Client: The target is the lysozyme inhibitor LprI N-terminal domain-containing protein from Eikenella.

Target sequence: MKLRPLALLTAALLPTLAQAAPAQASKQQCLGYLKDGFQIVIHVSTCEPSAVQDERYKNAFNAAQQQFEQANCESLLNEAEVRTFLNSQTADKSQQQYCAAIKTPVQRSLQRYNSGRR

Starting nanobody: QVQLQESGGGLVQPGSSLRLSCAASGFDFSDYAMHWVRQAPGKGPEWVSIINAGGVFKNYATSVKGRFSISRDNPSKTLYLQMNSLRPEDSAVYYCARARFTYRFLSDLGYEFDYRGQGTQVTVSS

Predicted starting complex, target first:
Amino acid sequence: MKLRPLALLTAALLPTLAQAAPAQASKQQCLGYLKDGFQIVIHVSTCEPSAVQDERYKNAFNAAQQQFEQANCESLLNEAEVRTFLNSQTADKSQQQYCAAIKTPVQRSLQRYNSGRR
Amino acid sequence: QVQLQESGGGLVQPGSSLRLSCAASGFDFSDYAMHWVRQAPGKGPEWVSIINAGGVFKNYATSVKGRFSISRDNPSKTLYLQMNSLRPEDSAVYYCARARFTYRFLSDLGYEFDYRGQGTQVTVSS
């Protein structure tokens, strides 16, 4: 009569959490950076031209552009996709309607892109 | 192939009006925002105006605001610039241009253009 000892297998069955590859930007993220830059430019050029004196707008625009470039968004979005998206932003809005709609989003972009988050 | 053809320029006196036209072909005109750009002799190009694809959103350079009016007729694939109260400093070759968004903060509203016509000369003699 033979009792078999239970062998404790200490094989590290830590699932290697597949180290998530650094997330590649999605088309949606790229459209977000594009939207931010577009809104800032229209705000400064059209809605409140005096804002051009405030460096925070230039800094926010440059940061949005940098995010777009670092994410390699030009490989994810073709020219037609960019055009269709930007057309949808101003679609049926007058200058006054669009400027009113983007006021809060632009303020949030100033905070996002000028905060301690690089 | 993309073609843009401007017309309606001429020699006028200060205070006169002119209406420029731009005939577009070779692309879906109604899908594109459009610019007017002008260039005086010995100067770089100056952005004048933009209109969105739907014809509702419009903007102008400070130097022409209140005097110039941009419009479009998508069925006839035609862009217009109504120029009133013309001044000697408005003298330039005027181009219509197909809009393309670019990431440059100080490049005339962050817009560029990929195609333009040959232009039409506007001369305002003092």

Consultant: Every structure and binding outcome here is a computational prediction, and none comes from an assay.

Client: What happens with glutamine in place of the binder's Asn59, in CDR2, and asparagine in place of Leu109, in CDR3?

Consultant: Predicted binding is about the same. Both original residues only graze the target. Gln59 gains a hydrogen bond to target Ser45, while Asn109 brushes target Pro5 and Leu6. The pose shifts, and binder Tyr103 loses its hydrogen bond to the target's Tyr33 backbone, perhaps cancelling the gain. The starting design remains our template, the best so far.

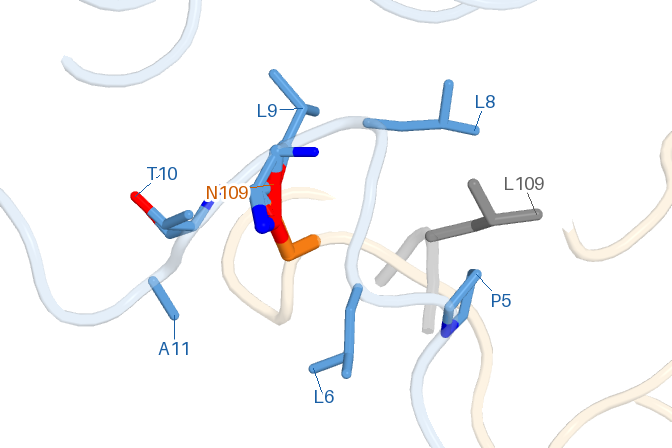
Asparagine (orange) in place of Leu109 (gray) near target Pro5 and Leu6 (blue), with the old binder overlaid on the new pose. Dashes in these pictures mark polar contacts in a single prediction; the description keeps to bonds found in a majority of the models.

Client: And histidine in place of Lys58, in CDR2, with tyrosine in place of Phe105, in CDR3?

Consultant: The predicted effect is neutral. His58 bonds through its backbone to target Gln95, but Tyr105 finds no lasting partner. The binder shifts and loses packing against target Phe61, Thr90 and Ser94. Neither mutation is kept.

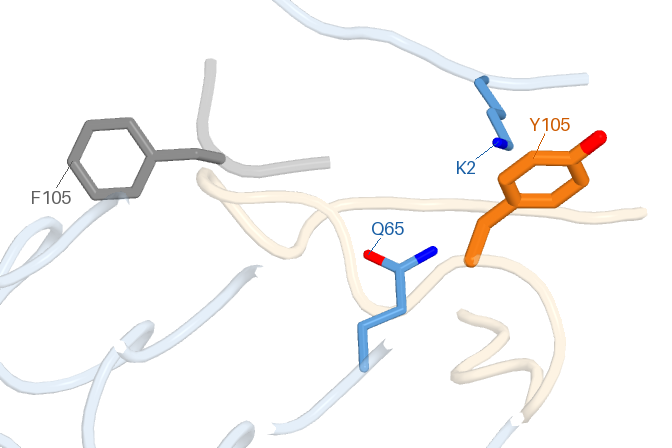
Tyrosine in place of Phe105, with target Lys2 and Gln65 and the old binder overlaid on the new pose.

Client: What about arginine in place of Tyr32, in CDR1, and glutamate in place of Phe101, in CDR3?

Consultant: This design is predicted to bind worse, and its placement is uncertain. In the template, Tyr32 rests against target Arg83 and hydrogen-bonds to it, while Phe101 covers target Leu34, Phe38 and Leu86. A positive charge beside arginine or a carboxylate on that greasy patch could each hurt.

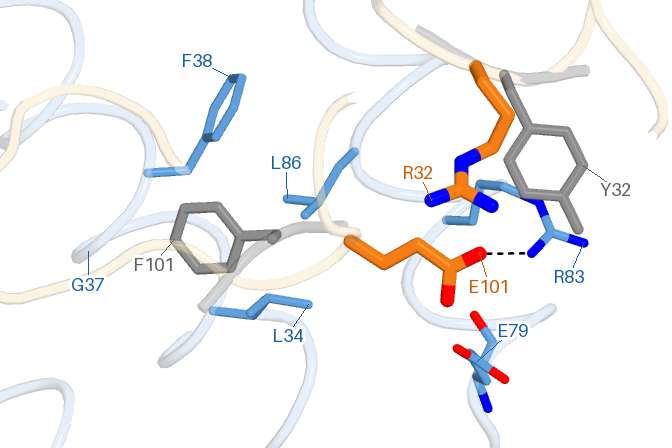
Glutamate in place of Phe101 and arginine in place of Tyr32, with target Leu34, Phe38, Arg83 and Leu86.

Client: Within CDR2, how about valine in place of Asn52 and tyrosine in place of Val56?

Consultant: The pair is computed to be unfavorable. Asn52 lightly touches target Thr90, and Val56 sits against target Ser94. Tyrosine may be too bulky beside that target loop, but the design has no reliable pose to show it.

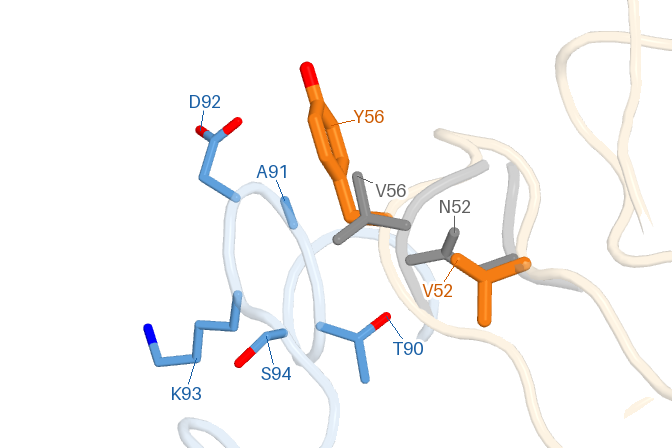
Tyrosine in place of Val56 and valine in place of Asn52, beside target Thr90 through Ser94.

Client: Suppose tyrosine in place of Val56 comes with methionine in place of Phe101?

Consultant: That gives a poorer predicted binder. Tyr56 only skims target Thr90 and Lys93, and Met101 lies against target Arg83 instead of the hydrophobic patch. The shifted pose also breaks Tyr103's bond to target Tyr33. Either mutation could be responsible.

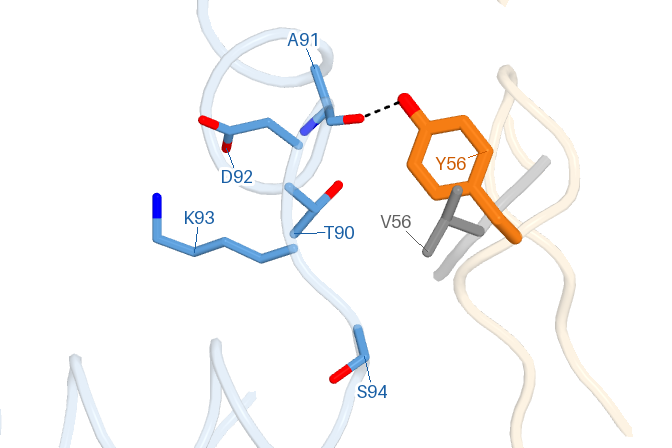
Tyrosine in place of Val56, near target Thr90, Lys93 and Ser94.

Client: What of glutamate in place of Tyr32 and isoleucine in place of Tyr103, in CDR3?

Consultant: The predicted effect is negative, with no dependable pose. Tyr103 normally nestles among target Leu34, Phe61, Gln65 and Phe68. Isoleucine has less reach and no hydroxyl, and glutamate lacks the ring that covers target Arg83, so both sites plausibly suffer.

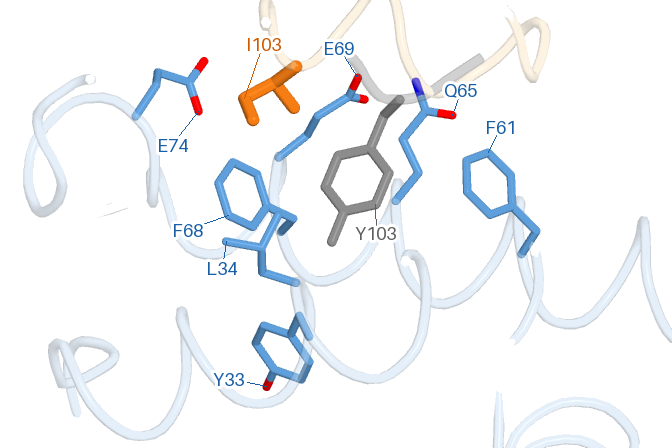
Isoleucine in place of Tyr103, overlaid on the template's pose near target Tyr33, Leu34, Phe61 and Phe68.

Client: And isoleucine in place of Tyr32 with tyrosine in place of Val56?

Consultant: It is predicted to bind far worse and cannot be placed with confidence. Isoleucine cannot supply Tyr32's hydrogen bond to target Arg83. Tyr56 again accompanies a decline, though never alone, so its share is unknown.

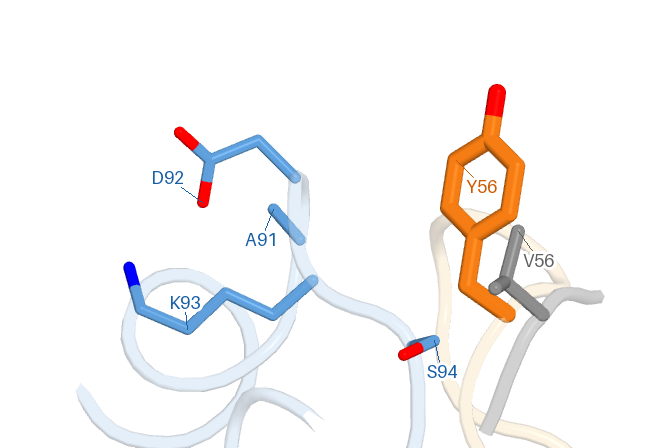
Tyrosine in place of Val56, alongside target Ala91 through Ser94.

Client: In CDR3, what about phenylalanine in place of Arg104, tryptophan in place of Phe105 and tryptophan in place of Leu109?

Consultant: Computed binding hardly changes. Previously peripheral positions now engage: Phe104 meets target Gly37, and Trp109 covers target Val41, Val44, Lys58 and Phe61. Trp105 finds no stable contact, however, and in the shifted pose Tyr103 loses target Tyr33, Leu34 and Phe61. New packing seems merely to replace old, and the template stays.

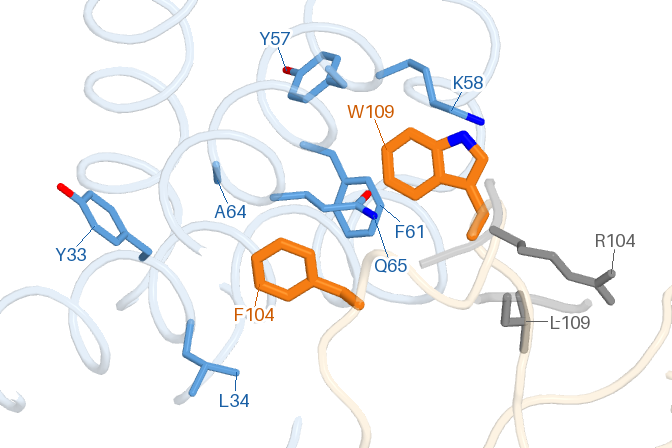
Tryptophan in place of Leu109 and phenylalanine in place of Arg104, with target Leu34, Lys58 and Phe61 and the old binder overlaid on the new pose.

Client: How do tyrosine in place of Arg100 and arginine in place of Gly110, both in CDR3, fare?

Consultant: They are computed to be unfavorable. Arg100's salt bridge to target Glu79 gives way to a glancing contact, and Arg110, like the glycine, only brushes target Val41. Binder Asp114 no longer sits near the like-charged Glu79, but that relief apparently does not compensate.

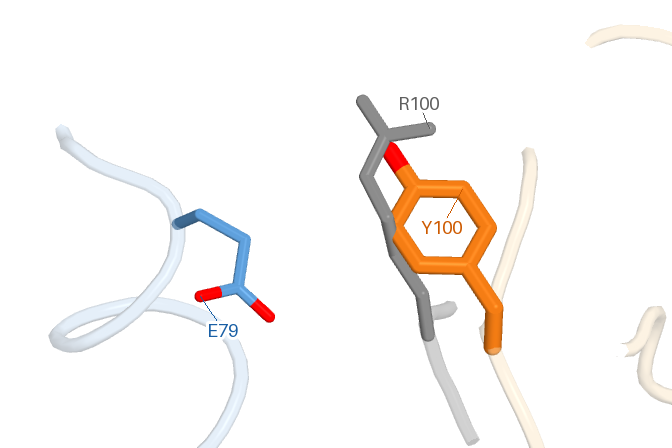
Tyrosine in place of Arg100, beside target Glu79.

Client: What about glutamate in place of Tyr32 with leucine in place of Phe105?

Consultant: This is a poorer predicted binder, without a trustworthy pose. Glutamate might be expected to pair with target Arg83, yet nothing suggests it can replace tyrosine's packing and hydrogen bond. Phe105 only grazes target Phe61, so the contacts say little about leucine.

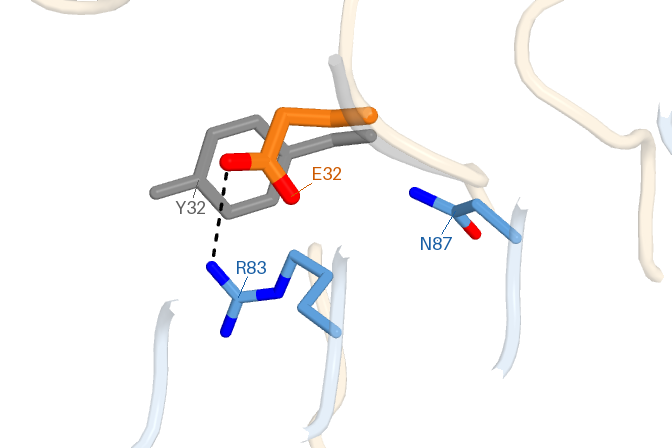
Glutamate in place of Tyr32, near target Arg83 and Asn87.

Client: And tyrosine in place of Asp31, in CDR1, again with leucine in place of Phe105?

Consultant: The predicted effect is strongly negative, and no convincing pose emerges. Asp31 bonds to target Asn87 through its backbone, which tyrosine could in principle do too. The contacts do not explain so large a drop.

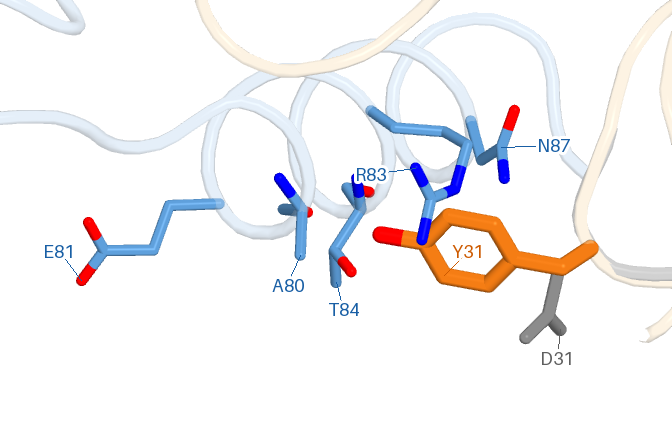
Tyrosine in place of Asp31, overlaid on the template's pose near target Arg83, Thr84 and Asn87.

Client: What comes of histidine in place of Arg100, tryptophan in place of Tyr103 and glycine in place of Leu106, all in CDR3?

Consultant: This design is predicted to bind far better and becomes the template. Trp103 gives up Tyr103's hydrogen bonds but keeps its packing partners and extends over target Tyr33, Gly37 and Ala64. Small glycine and alanine residues plausibly leave room on these helices for the broad indole. His100 hydrogen-bonds to target Glu79, and binder Asp114 is no longer close to that charge. Gly106 skims target Val41 and Ser45, whereas leucine has no lasting contact, and may let the loop settle. The credit cannot be divided among the mutations.

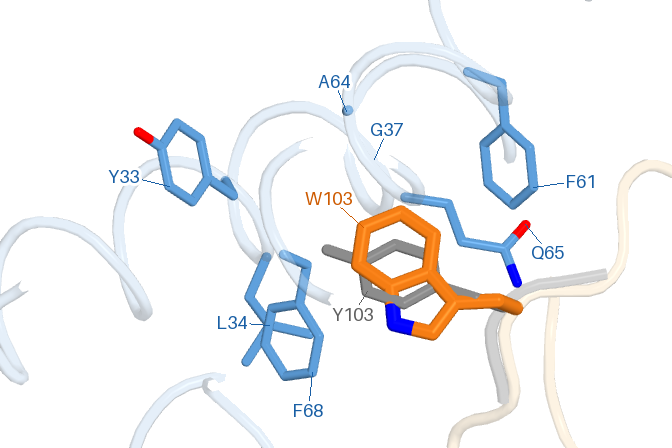
Tryptophan in place of Tyr103, among target Tyr33, Leu34, Gly37, Phe61, Ala64, Gln65 and Phe68.

Client: From there, what about methionine in place of Phe101 and phenylalanine in place of Trp103?

Consultant: The result is a far poorer predicted binder. Met101 retains target Val82 and Leu86 but loses Leu34 and Phe38. Phe103 gains a backbone hydrogen bond to target Gln65 but misses Tyr33, Phe61 and Ala64. Both replacements are hydrophobic, so size and shape probably matter too.

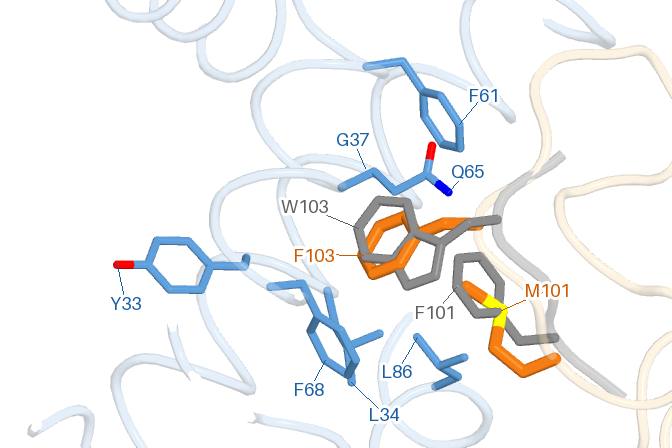
Phenylalanine in place of Trp103 and methionine in place of Phe101, with target Leu34, Phe61, Phe68 and Leu86.

Client: And glycine in place of Trp103, tyrosine in place of Phe105 and phenylalanine in place of Gly106?

Consultant: Together they are computed to be highly unfavorable. Glycine removes the indole's packing, and the pose moves. In this template Phe105 lies against target Val44, Val52, Tyr57, Lys58 and Phe61, whereas Tyr105 here only grazes Phe61. Phe106 picks up target Gly37, Val41 and Phe61, apparently too little in exchange.

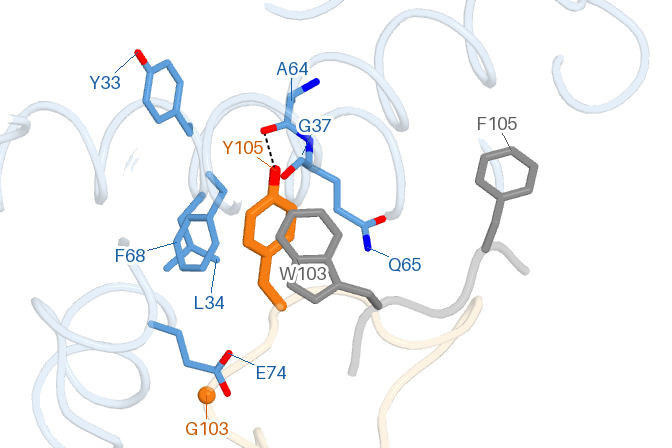
Glycine in place of Trp103 and tyrosine in place of Phe105, with target Leu34, Gln65 and Phe68 and the old binder overlaid on the new pose.

Client: How about aspartate in place of Phe57, in CDR2, with tyrosine in place of His100?

Consultant: The design is predicted to bind much worse, and its pose is unresolved. Phe57 fits against target Ile42, Gln95 and Tyr98, where a small charged group would probably be costly to bury. His100's bond to target Glu79 may also go unreplaced.

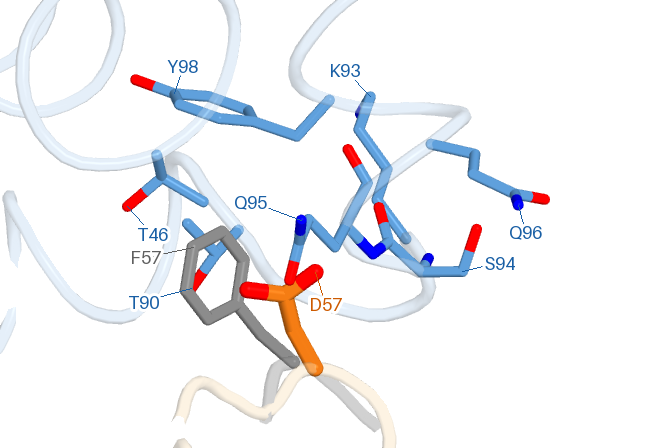
Aspartate in place of Phe57, overlaid on the template's pose near target Thr90, Gln95 and Tyr98.

Client: What do asparagine in place of Trp103 and threonine in place of Leu109 do?

Consultant: Their predicted effect is negative. Neither holds a steady contact, so the indole's packing and Leu109's contact with target Ile42 vanish. The binder shifts, gaining contacts at target Ala91 and Asp92 while Phe101 loses target Leu34. Smaller polar side chains seem unable to cover this surface.

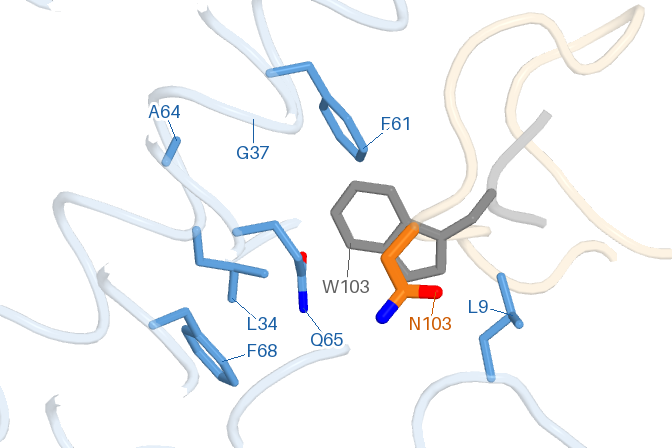
Asparagine in place of Trp103, with target Leu34, Phe61 and Phe68.

Client: And arginine in place of each of Phe57, Gly106 and CDR3's Tyr111?

Consultant: That is a much poorer predicted binder, with no credible pose. It removes the rings that meet target Tyr98 and Phe38, and puts a long charged chain where glycine approaches target Val41. Lost packing, crowding and charge could all contribute.

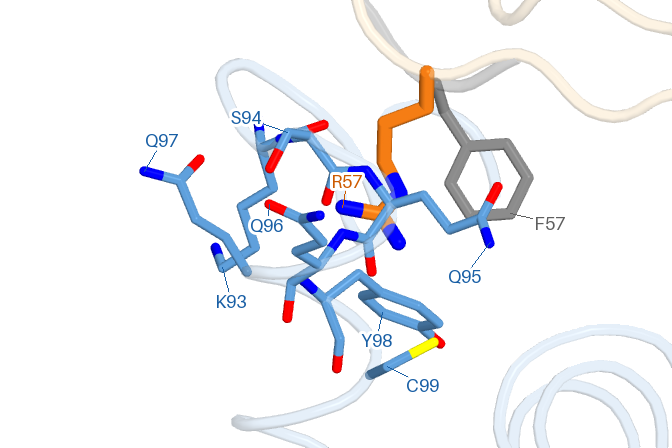
Arginine in place of Phe57, overlaid on the template's pose near target Gln95 and Tyr98.

Client: What about histidine in place of Asn59 with tyrosine in place of Phe105?

Consultant: The predicted effect is positive, and both are kept. His59 trades asparagine's hydrogen bond to target Thr46 for packing there and a bond to target Gln95. Tyr105 keeps phenylalanine's partners and adds a hydrogen bond to the target's Lys58 backbone. Binder Val56 gains target Asp92, and Phe57 bonds backbone to backbone with target Lys93, although Trp103 loses target Tyr33. The earlier designs with Tyr105 show no gain, so it may help only when its ring is already seated, or His59 may supply the benefit.

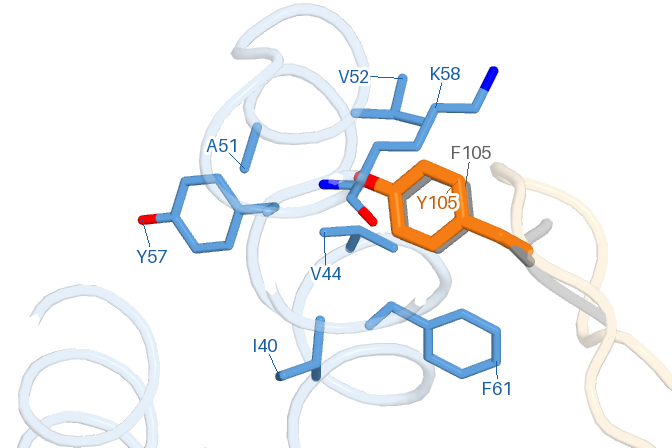
Tyrosine in place of Phe105, among target Val44, Val52, Tyr57, Lys58 and Phe61.

Client: Which design comes out best overall?

Consultant: That one, a far better predicted binder than the start. It carries His59, His100, Trp103, Tyr105 and Gly106.

Its sequence: QVQLQESGGGLVQPGSSLRLSCAASGFDFSDYAMHWVRQAPGKGPEWVSIINAGGVFKHYATSVKGRFSISRDNPSKTLYLQMNSLRPEDSAVYYCARAHFTWRYGSDLGYEFDYRGQGTQVTVSS

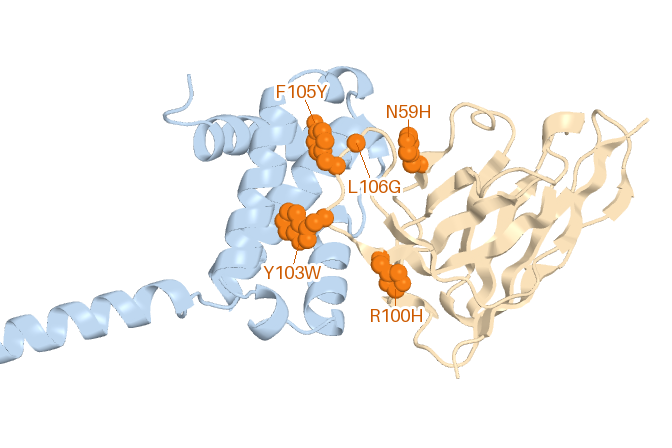
The final complex, with the target pale blue, the binder pale orange and side chains that differ from the start as orange spheres.

Client: So what does this target want from a binder?

Consultant: The predictions favor CDR3 aromatics spread across the target's helices: Phe101 on target Leu34, Phe38 and Leu86, a broad Trp103 over target Gly37, Phe61 and Ala64, and Tyr105 reaching the target's Lys58 backbone. Glycine at 106 and a histidine at 100 able to hydrogen-bond with target Glu79 accompany that arrangement.

Around this core, they favor Tyr32 against target Arg83, Phe57 against target Tyr98, His59 bonding to target Gln95, and compact Asn52 and Val56 beside the target's loop.

They disfavor replacing the interface aromatics with charged or smaller residues, and placing tyrosine at 56 or 100. New contacts that displace existing ones bring no predicted gain. Since every design combines mutations, each single-position preference remains an inference.